# Designing a minibinder against a bacterial HNH nuclease domain

How do you grip a surface that is greasy in one place and positively charged all around it? The site we are considering offers aromatic and aliphatic side chains on a set of strands, with arginines nearby. A binder has to cover the nonpolar patch while accommodating charges that would otherwise be comfortable in water.

Our target comes from a bacterial protein containing an HNH nuclease domain: MSASKRRRVLDIIATDNTFERTDFRGREVWLGKCLHCNAHLMVDLNGDPISRATIEHIIPRTHGGTDALENLGLACARCNQGKGSRHDPRYNKDARAQELVARLQARRRERWRIPEAPDSED

We start from this helical minibinder of 91 residues: QEPLTEEERIEEIEEIFGYFFGFDEDESEELREDVRAGFSPEEFVEKYVEGEDSEDIREFINFINLFRDELPDKEFFEKMVEVLEELLKKR

Predicted complex (target, then binder):
């Protein structure tokens, strides 16, 4: 994964209150939750996914979505591929686009946190 | 070397499968029941992994291997990786 993509993952984590630094089996990781289904996502401290997390655009770029952090979240591979955490493909495929976007936007706002200053002073 | 308790085995298997595949509570409870039922590595792979594509199976092998030295039941997961590798060869 490119350095810019890793940085974007870390920026999403820094603004998502479900992600916490956690020691998992002797390795410190970011452990947080999929934006769609709340399944756990695991990312290393450099921003490389350990579990299959991907960057999700809440409003897709093809529909005018931007790269602003408020339009970005992390999703598990199952939700990104349309398989869903409940193994019900209709959950991901049958949702109306407007209703899905609204739900994800609300969840992203609920999870939003203010990142600390870049100089690590606080 | 020491036998794991049932609870320790459940925790280990739930961490590996649950974190990688993103199981919800119903899926996690089903997994716990299968551990209690004494599922073999082959049975876990058949039930939970055979439906995944080859890239996902390879990533699951890598996930298991990333934590292998810290997994108490090393023999169980070594066998699981062997089953997964054989599954990939058949595709």
């Amino acid at each position: 994964m490119s350095a810019s993509k890793r940085r974007r993952v870390l920026d999403i984590i820094a603004t998502d209150n479900t992600f916490e630094r956690t020691d998992f089996r002797g390795r410190e990781v970011w452990l947080g939750k999929c934006l769609h289904c709340n399944a756990h996502l695991m990312v290393d401290l450099n921003g490389d996914p350990i579990s299959r997390a991907t960057i999700e655009h809440i409003i897709p770029r093809t529909h005018g979505g931007t790269d602003a952090l408020e339009n970005l979240g992390l999703a598990c591979a199952r939700c990104n591929q349309g398989k869903g955490s409940r193994h019900d493909p209709r959950y991901n495929k049958d949702a109306r686009a407007q209703e899905l976007v609204a739900r994800l936007q609300a969840r992203r706002r609920e999870r939003w946190r203010i990142p600390e200053a870049p100089d690590s002073e606080d | 070397q020491e036998p794991l308790t049932e609870e320790e085995r459940i925790e280990e298997i739930e961490e590996i499968f649950g974190y990688f595949f993103g199981f919800d509570e119903d899926e996690s409870e089903e997994l716990r029941e299968d551990v209690r039922a004494g599922f073999s590595p082959e049975e876990f792979v058949e039930k939970y992994v055979e439906g995944e594509d080859s890239e996902d199976i390879r990533e699951f092998i890598n996930f298991i291997n990333l934590f292998r030295d810290e997994l108490p039941d090393k023999e169980f997961f070594e066998k699981m990786v062997e089953v997964l590798e054989e599954l990939l060869k058949k595709r």

Every structure and outcome here is a computed view of the interface, and none is a laboratory measurement.

At the outset, binder Y19 on helix 1 and F63 and F67 on helix 4 cover the patch formed by target F24, L31, M42 and I50. Binder E15, E27 and D56 form salt bridges with target R25, R78 and R52, respectively. Each round mutates the best design so far, which we will call the parent sequence.

## The rim of the site and the body of the binder

We begin with a quick look at D to R at position 24 together with E to G at position 70: the pair is predicted to help binding. In a binder loop, D24 has no lasting contact with the target, whereas the longer arginine reaches target C37, though it also brings a positive charge near target R78. On helix 4, glycine gives up the packing and backbone hydrogen bond that E70 makes with target R25, and binder L71 now rests against that arginine. The new packing may outweigh the losses, but we cannot divide the credit. Both mutations enter the parent sequence.

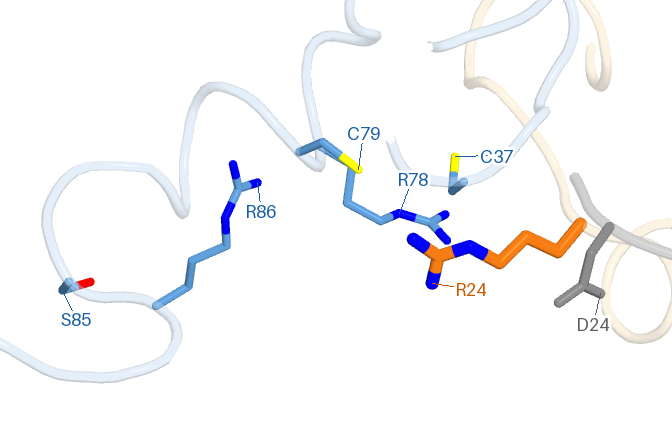
D to R at position 24 near target C37 and R78, with the old side chain in gray, the new one in orange and target residues in blue. Here and below, any dashes link polar atoms that lie close in one sampled model; the description keeps to bonds found in a majority of the models.

When E to Y at position 14 and Y to F at position 19 are introduced into the parent sequence, predicted binding declines. Both lie on helix 1, but position 14 stays off the target with either residue. At 19, phenylalanine keeps the contacts with target F24, H40 and M42 and loses L31, while binder L71 leaves target R25. Perhaps the tyrosine hydroxyl extends the ring's reach across the patch, although the other mutation could also matter. We keep neither.

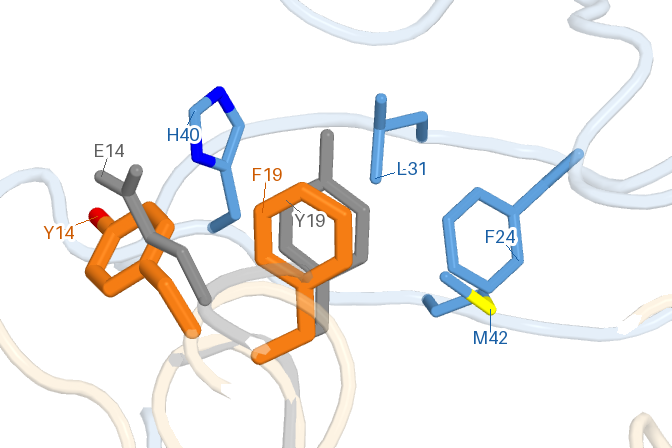
Y to F at position 19 and E to Y at position 14, shown with target F24, L31, H40 and M42.

Under M to V at position 80, modelled affinity goes up. Neither residue at this helix 5 position engages the target, yet binder L66 gains a backbone hydrogen bond to target R27. A smaller, branched side chain may let the helices settle differently, which would make the effect indirect. V80 is carried forward.

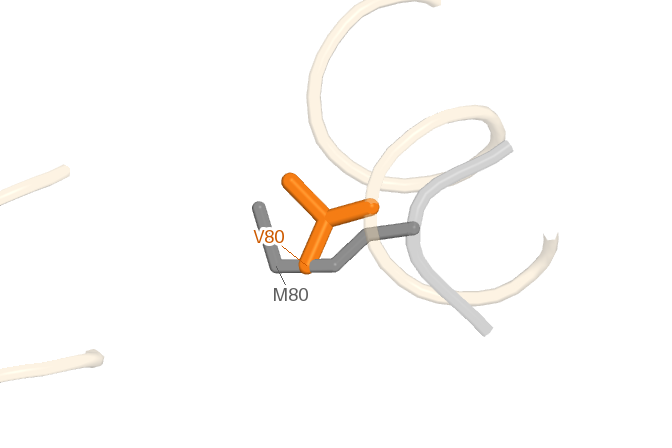
M to V at position 80, with no target residue close enough to draw.

It would seem that R to Y at position 9, with V to I at position 81, leaves predicted affinity lower. These positions, on helices 1 and 5, make no sustained target contact before or after. Binder L71 loses its contact with target R25, but the contacts do not tell us why. The parent sequence stays as it is.

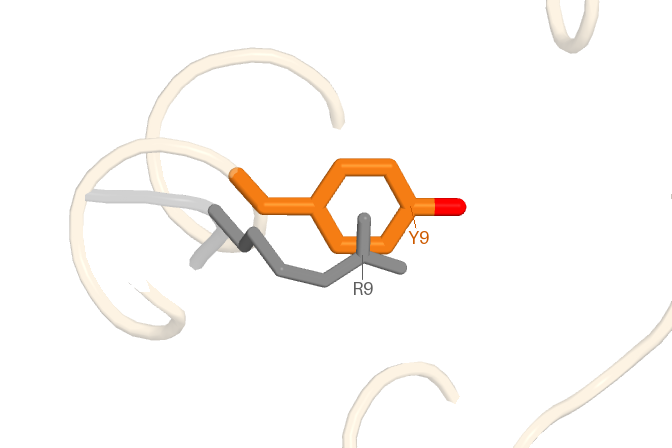
R to Y at position 9, with no target residue near enough to appear.

For predicted binding, P to R at position 72 combined with V to I at position 81 is beneficial. Loop residue 72 only grazes target R25 in either form, and I81 remains away from the target. The new contact is on helix 1, where binder E12 now lies against R25. Removing proline's backbone constraint might let the binder adjust around that arginine. Since I81 has now appeared in both a loss and a gain, we cannot judge it alone. Both mutations join the parent sequence.

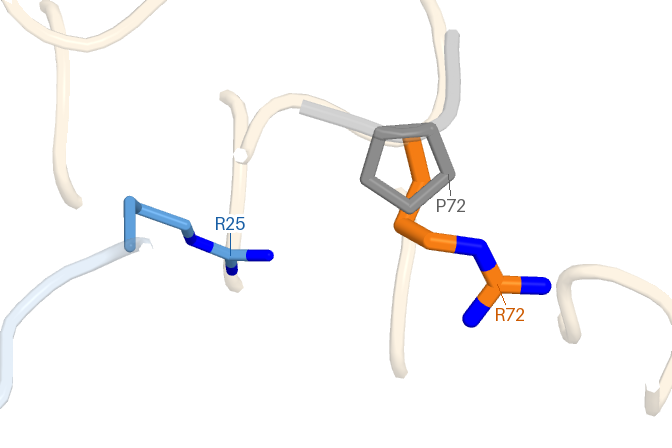
P to R at position 72, shown with target R25.

## Helix 4 and the charged flanks

A quick check of L to V at position 66 suggests that it hurts predicted binding. On helix 4, leucine lies against target R27 and I50, and its backbone hydrogen-bonds to R27. Valine retains only the packing with R27. It is just as nonpolar in character but shorter, so reach is probably what this position needs. L66 stays.

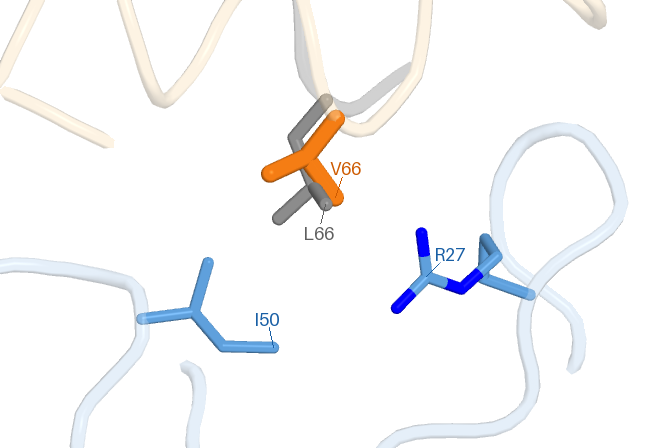
L to V at position 66 beside target R27 and I50.

When E to W at position 27 and L to A at position 66 go into the parent sequence, predicted binding falls sharply. Tryptophan on helix 2 loses the salt bridge to target R78 and finds nothing in its place. Alanine hardly reaches target R27 and misses I50, echoing the valine result. The surroundings rearrange too: binder G22 loses its backbone hydrogen bond to R78, binder E52 switches from target R52 to R78, and binder E59 meets R52. Those new contacts apparently do not compensate, and we discard the pair.

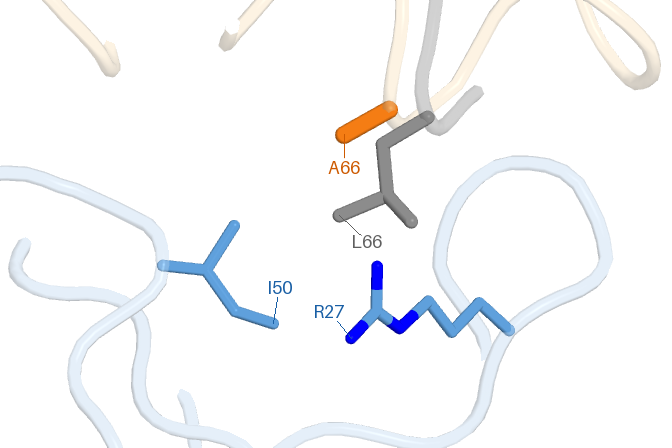
L to A at position 66 beside target R27 and I50.

Under F to V at position 23, computed affinity goes down. Both side chains at this loop position merely brush target A39 and R78, so the contacts offer no explanation. The ring may help shape the loop between binder G22 and R24. We keep F23.

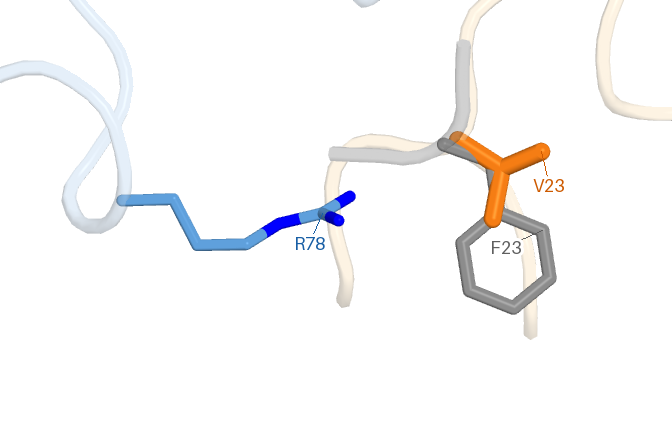
F to V at position 23, shown with target R78.

It appears that E to W at position 15, with F to L at position 63, leaves predicted affinity much lower. Tryptophan spreads over target T22, F24, V29, L31 and M42, but gives up glutamate's salt bridge to R25. Meanwhile binder I16 and Y19 lose target F24, and binder F67 loses R25, although binder R72 now meets it. Leucine at 63 loses target M42 and scarcely reaches I50. One reading is that the bulky indole displaces its neighbours while leucine underfills the patch. A side chain can touch more of the target in a design that fares worse, and neither mutation is kept.

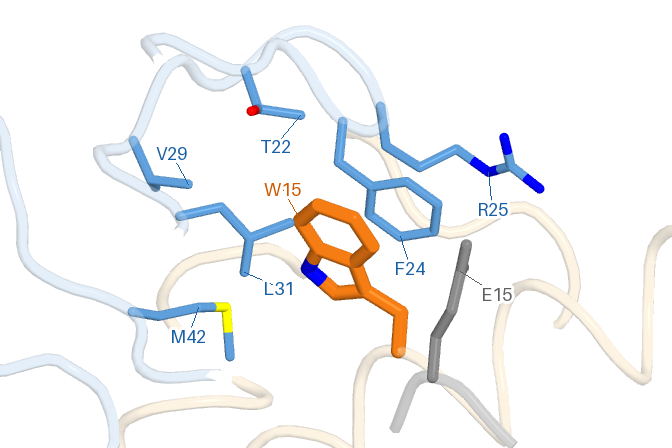
E to W at position 15 among target T22, F24, R25, V29, L31 and M42.

For modelled binding, E to Y at position 27 with E to G at position 52 is very harmful. Binder E27 loses its salt bridge to target R78, and binder E52, in a loop, loses its bridge to target R52. Neither replacement engages the target. Binder E59 does pair with R52, but nothing takes over at R78. Removing acids from a positive surface is a plausible cause, and we retain both glutamates.

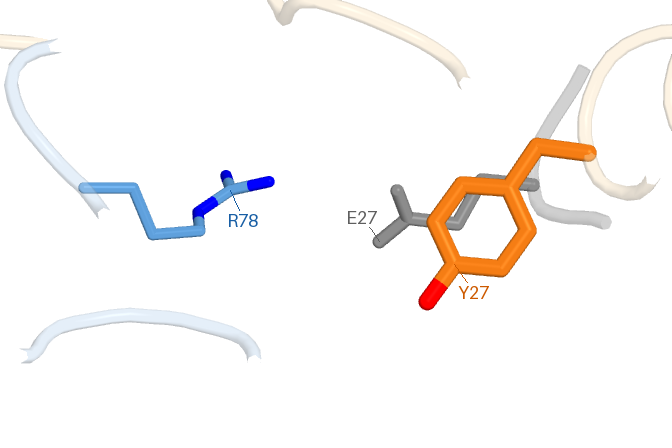
E to Y at position 27, shown with target R78.

## The aromatic side chains

A first look at I to F at position 16 with Y to E at position 19 predicts severe damage to binding. In the parent sequence both residues touch target F24, and Y19 also covers L31, H40 and M42. The mutant cannot be placed reliably on the target, so we have no new contacts to read. A carboxylate on that largely nonpolar patch would be costly to strip of water, and a ring at 16 could crowd it. We drop both.

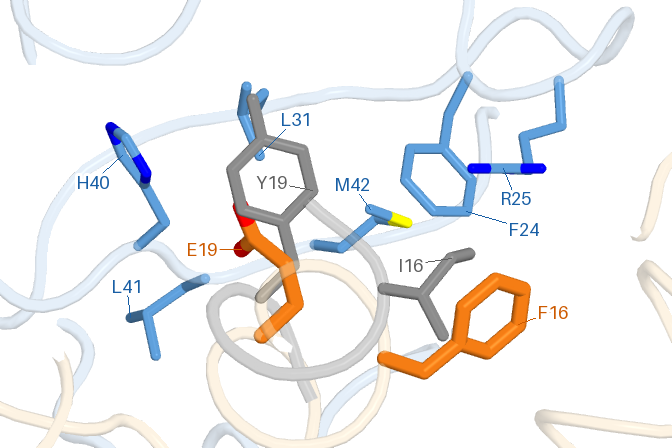
Y to E at position 19 and I to F at position 16, shown with target residues including F24, L31, H40 and M42.

When F to L at position 21 is introduced, predicted binding holds about steady. At the end of helix 1, either side chain only skims target R52 and R78, and neighbouring binder F20 gains a backbone hydrogen bond to R52. An aromatic ring seems unnecessary here, at least when another sizeable hydrophobe replaces it. With no clear gain, the parent sequence keeps F21.

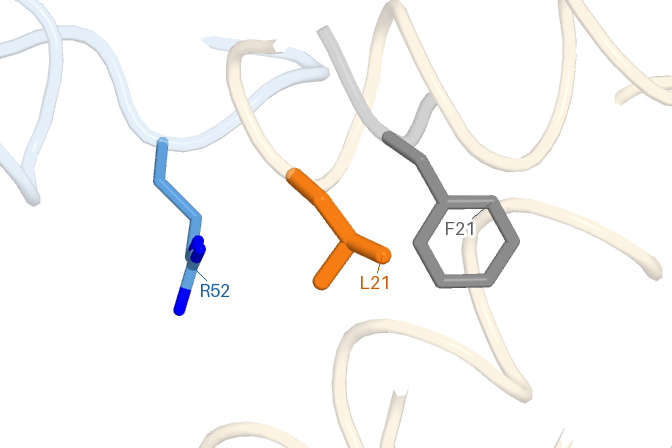
F to L at position 21, shown with target R52.

Under F to E at position 67 and L to P at position 71, predicted affinity drops steeply. Binder F67 normally spans target F24, M42 and I50 along with R25 and R27, while L71 leans on R25. After mutation, the binder's position is too uncertain to assign contacts. Glutamate might seem attractive beside arginines, but it cannot supply a ring's broad nonpolar face, and proline may distort the loop after helix 4. Neither is adopted.

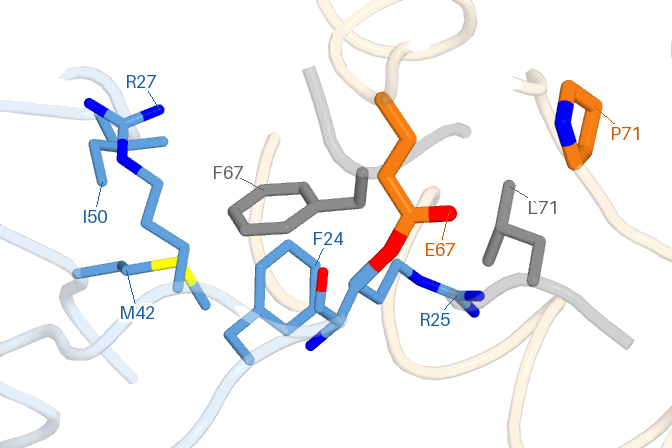
F to E at position 67 and L to P at position 71, shown with target F24, R25, R27, M42 and I50.

## Around target R25

It would seem that R to A at position 72 leaves predicted affinity about where it is. Alanine, like arginine, makes only glancing contact with target R25. This suggests that the earlier gain owes little to the arginine side chain, and more to losing proline, gaining I81, or both. R72 remains in the parent sequence.

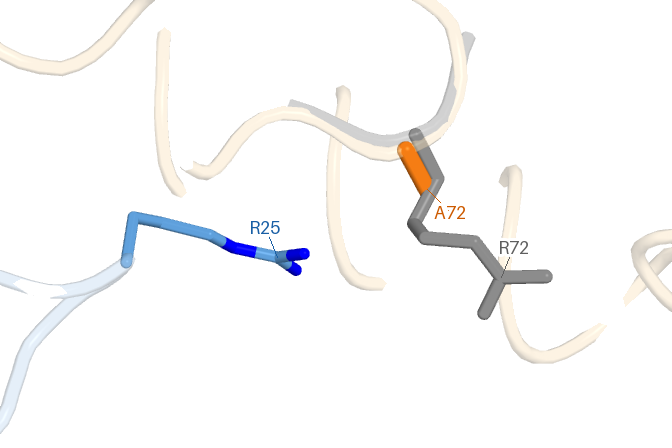
R to A at position 72, shown with target R25.

For computed binding, E to N at position 15 with G to S at position 70 is harmful. Asparagine still touches target F24, but exchanges the salt bridge to R25 for a neutral hydrogen bond. Serine adds packing and hydrogen bonds to R25 where glycine makes almost no contact. Elsewhere, binder I16 leaves target F24, binder L71 leaves R25, and the backbone hydrogen bond to target R78 passes from binder G22 to F21. The added polar contacts may not repay the lost charge pairing and packing. We keep E15 and G70.

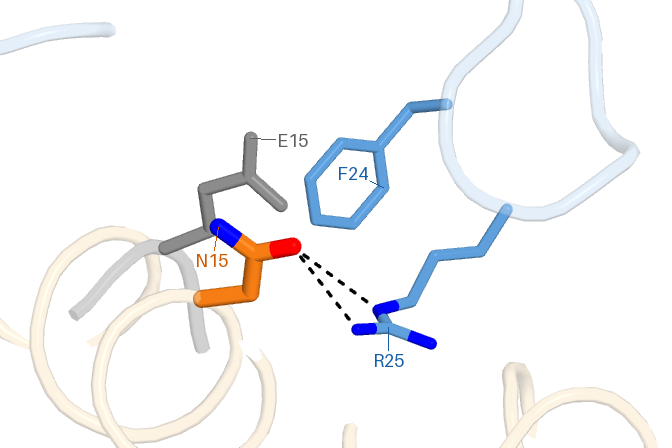
E to N at position 15 beside target F24 and R25.

A quick pass over E to K at position 27 with F to W at position 67 points to far weaker predicted binding. No dependable arrangement of the complex emerges. Lysine puts a positive charge where binder E27 pairs with target R78, and tryptophan may be too large for the space F67 fills between target F24, R25, R27, M42 and I50. Either could be responsible, and both are set aside.

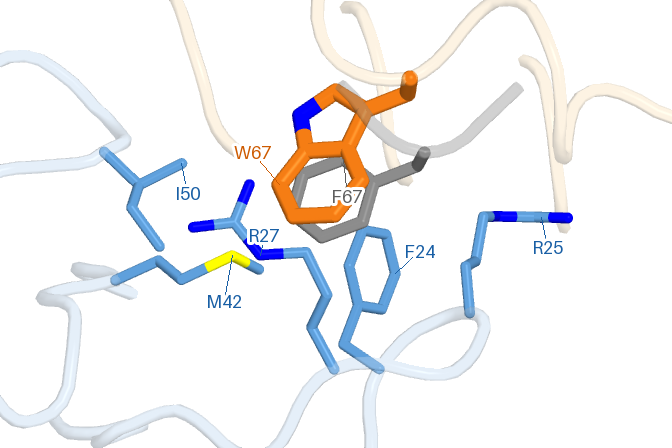
F to W at position 67, shown with target F24, R25, R27, M42 and I50.

When E to V at position 12 and F to T at position 21 are introduced, predicted binding declines greatly. Again the binder has no trustworthy placement. In the parent sequence, binder E12 lies along target R25 and forms a salt bridge that valine cannot make. F21 contributes little direct contact and tolerates leucine, but small, polar threonine might not support the local fold as well. Both branched replacements also suit a helix poorly. The parent sequence is unchanged.

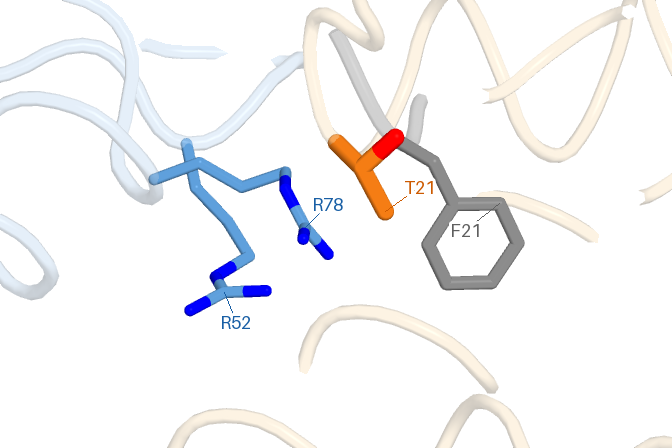
F to T at position 21, shown with target R52 and R78.

## Toward target R52 and R78

Under E to W at position 27 and D to Q at position 56, modelled affinity goes down a long way. Tryptophan again loses the salt bridge to target R78. On helix 4, neutral glutamine only brushes target R52, where aspartate forms a salt bridge. Binder L71 also leaves target R25, and binder R24 moves away from R78, though easing that repulsion is evidently not enough. Lost charge pairing is the likely explanation, and we keep both acids.

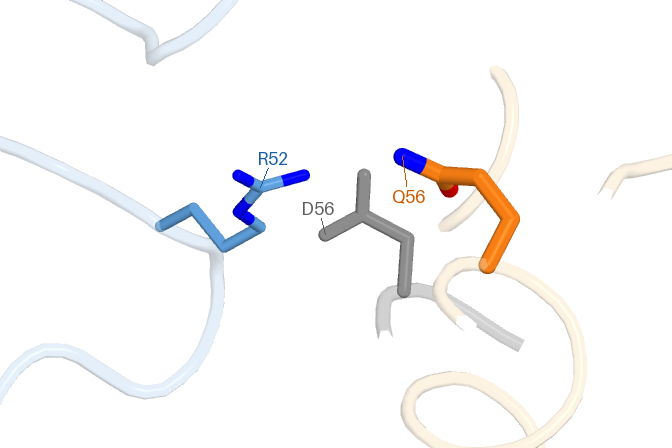
D to Q at position 56, shown with target R52.

It would seem that E to D at position 15, with F to Y at position 21, leaves predicted affinity lower. Aspartate preserves both the contact with target F24 and the salt bridge to R25, and Y21 gains a backbone hydrogen bond to target R78. Yet binder I16 loses F24 and L71 loses R25, while binder R24 again draws away from R78. The shorter acid may hold its bridge at the expense of nearby packing, though tyrosine could also cause the shift. Neither mutation is kept.

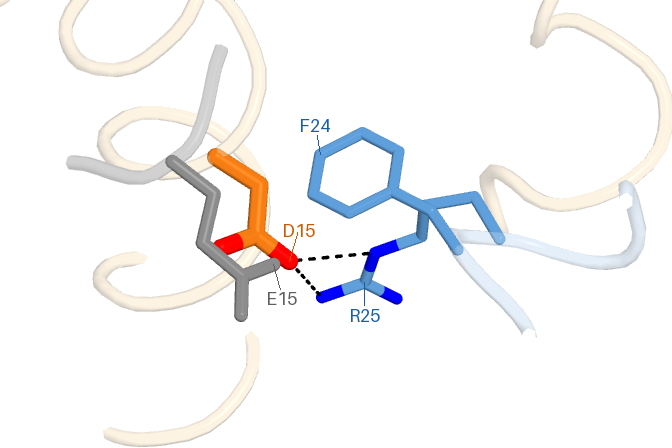
E to D at position 15 beside target F24 and R25.

## What this target wants

The best design carries D to R at position 24, E to G at 70, P to R at 72, M to V at 80 and V to I at 81. It is predicted to bind far better than the starting design, and its interface is modelled with confidence.

Here is its sequence: QEPLTEEERIEEIEEIFGYFFGFREDESEELREDVRAGFSPEEFVEKYVEGEDSEDIREFINFINLFRDGLRDKEFFEKVIEVLEELLKKR

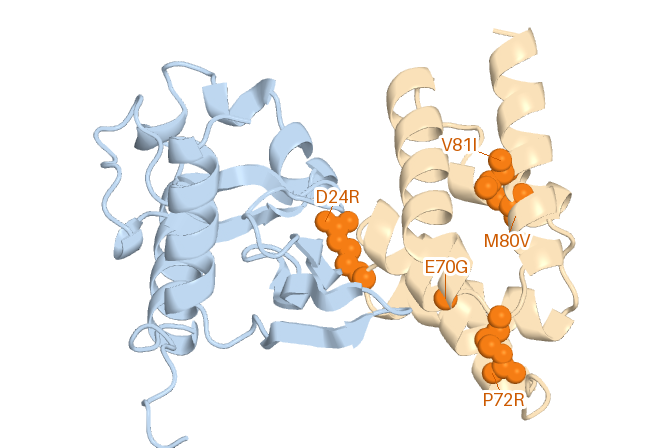
The final complex, with the target in pale blue, the binder in pale orange and the side chains that differ from the start as orange spheres.

The predictions favor a closely fitted hydrophobic centre. Binder I16, Y19, F63 and F67 cover the patch around target F24, L31, M42 and I50, with tyrosine at 19 and phenylalanine at 63 and 67. Position 66 appears to need leucine's length to reach both target R27 and I50, and binder L71 adds packing against target R25.

Around that centre, they favor acids facing the arginines: binder E12 and E15 for target R25, binder E27 for target R78, and binder E52 and D56 for target R52. Every design that replaces E15 or E27 fares worse, although each also carries a second mutation, so the individual contributions remain inferences.

There is some freedom at binder position 21, which accepts leucine, and at 72, which accepts alanine. Positions off the interface still matter, as the preference for V80 and the cost of shrinking F23 suggest. What the predictions advise against is putting charge into the hydrophobic centre, shrinking or enlarging its side chains, and trading the surrounding acids for bulky, neutral or positive residues.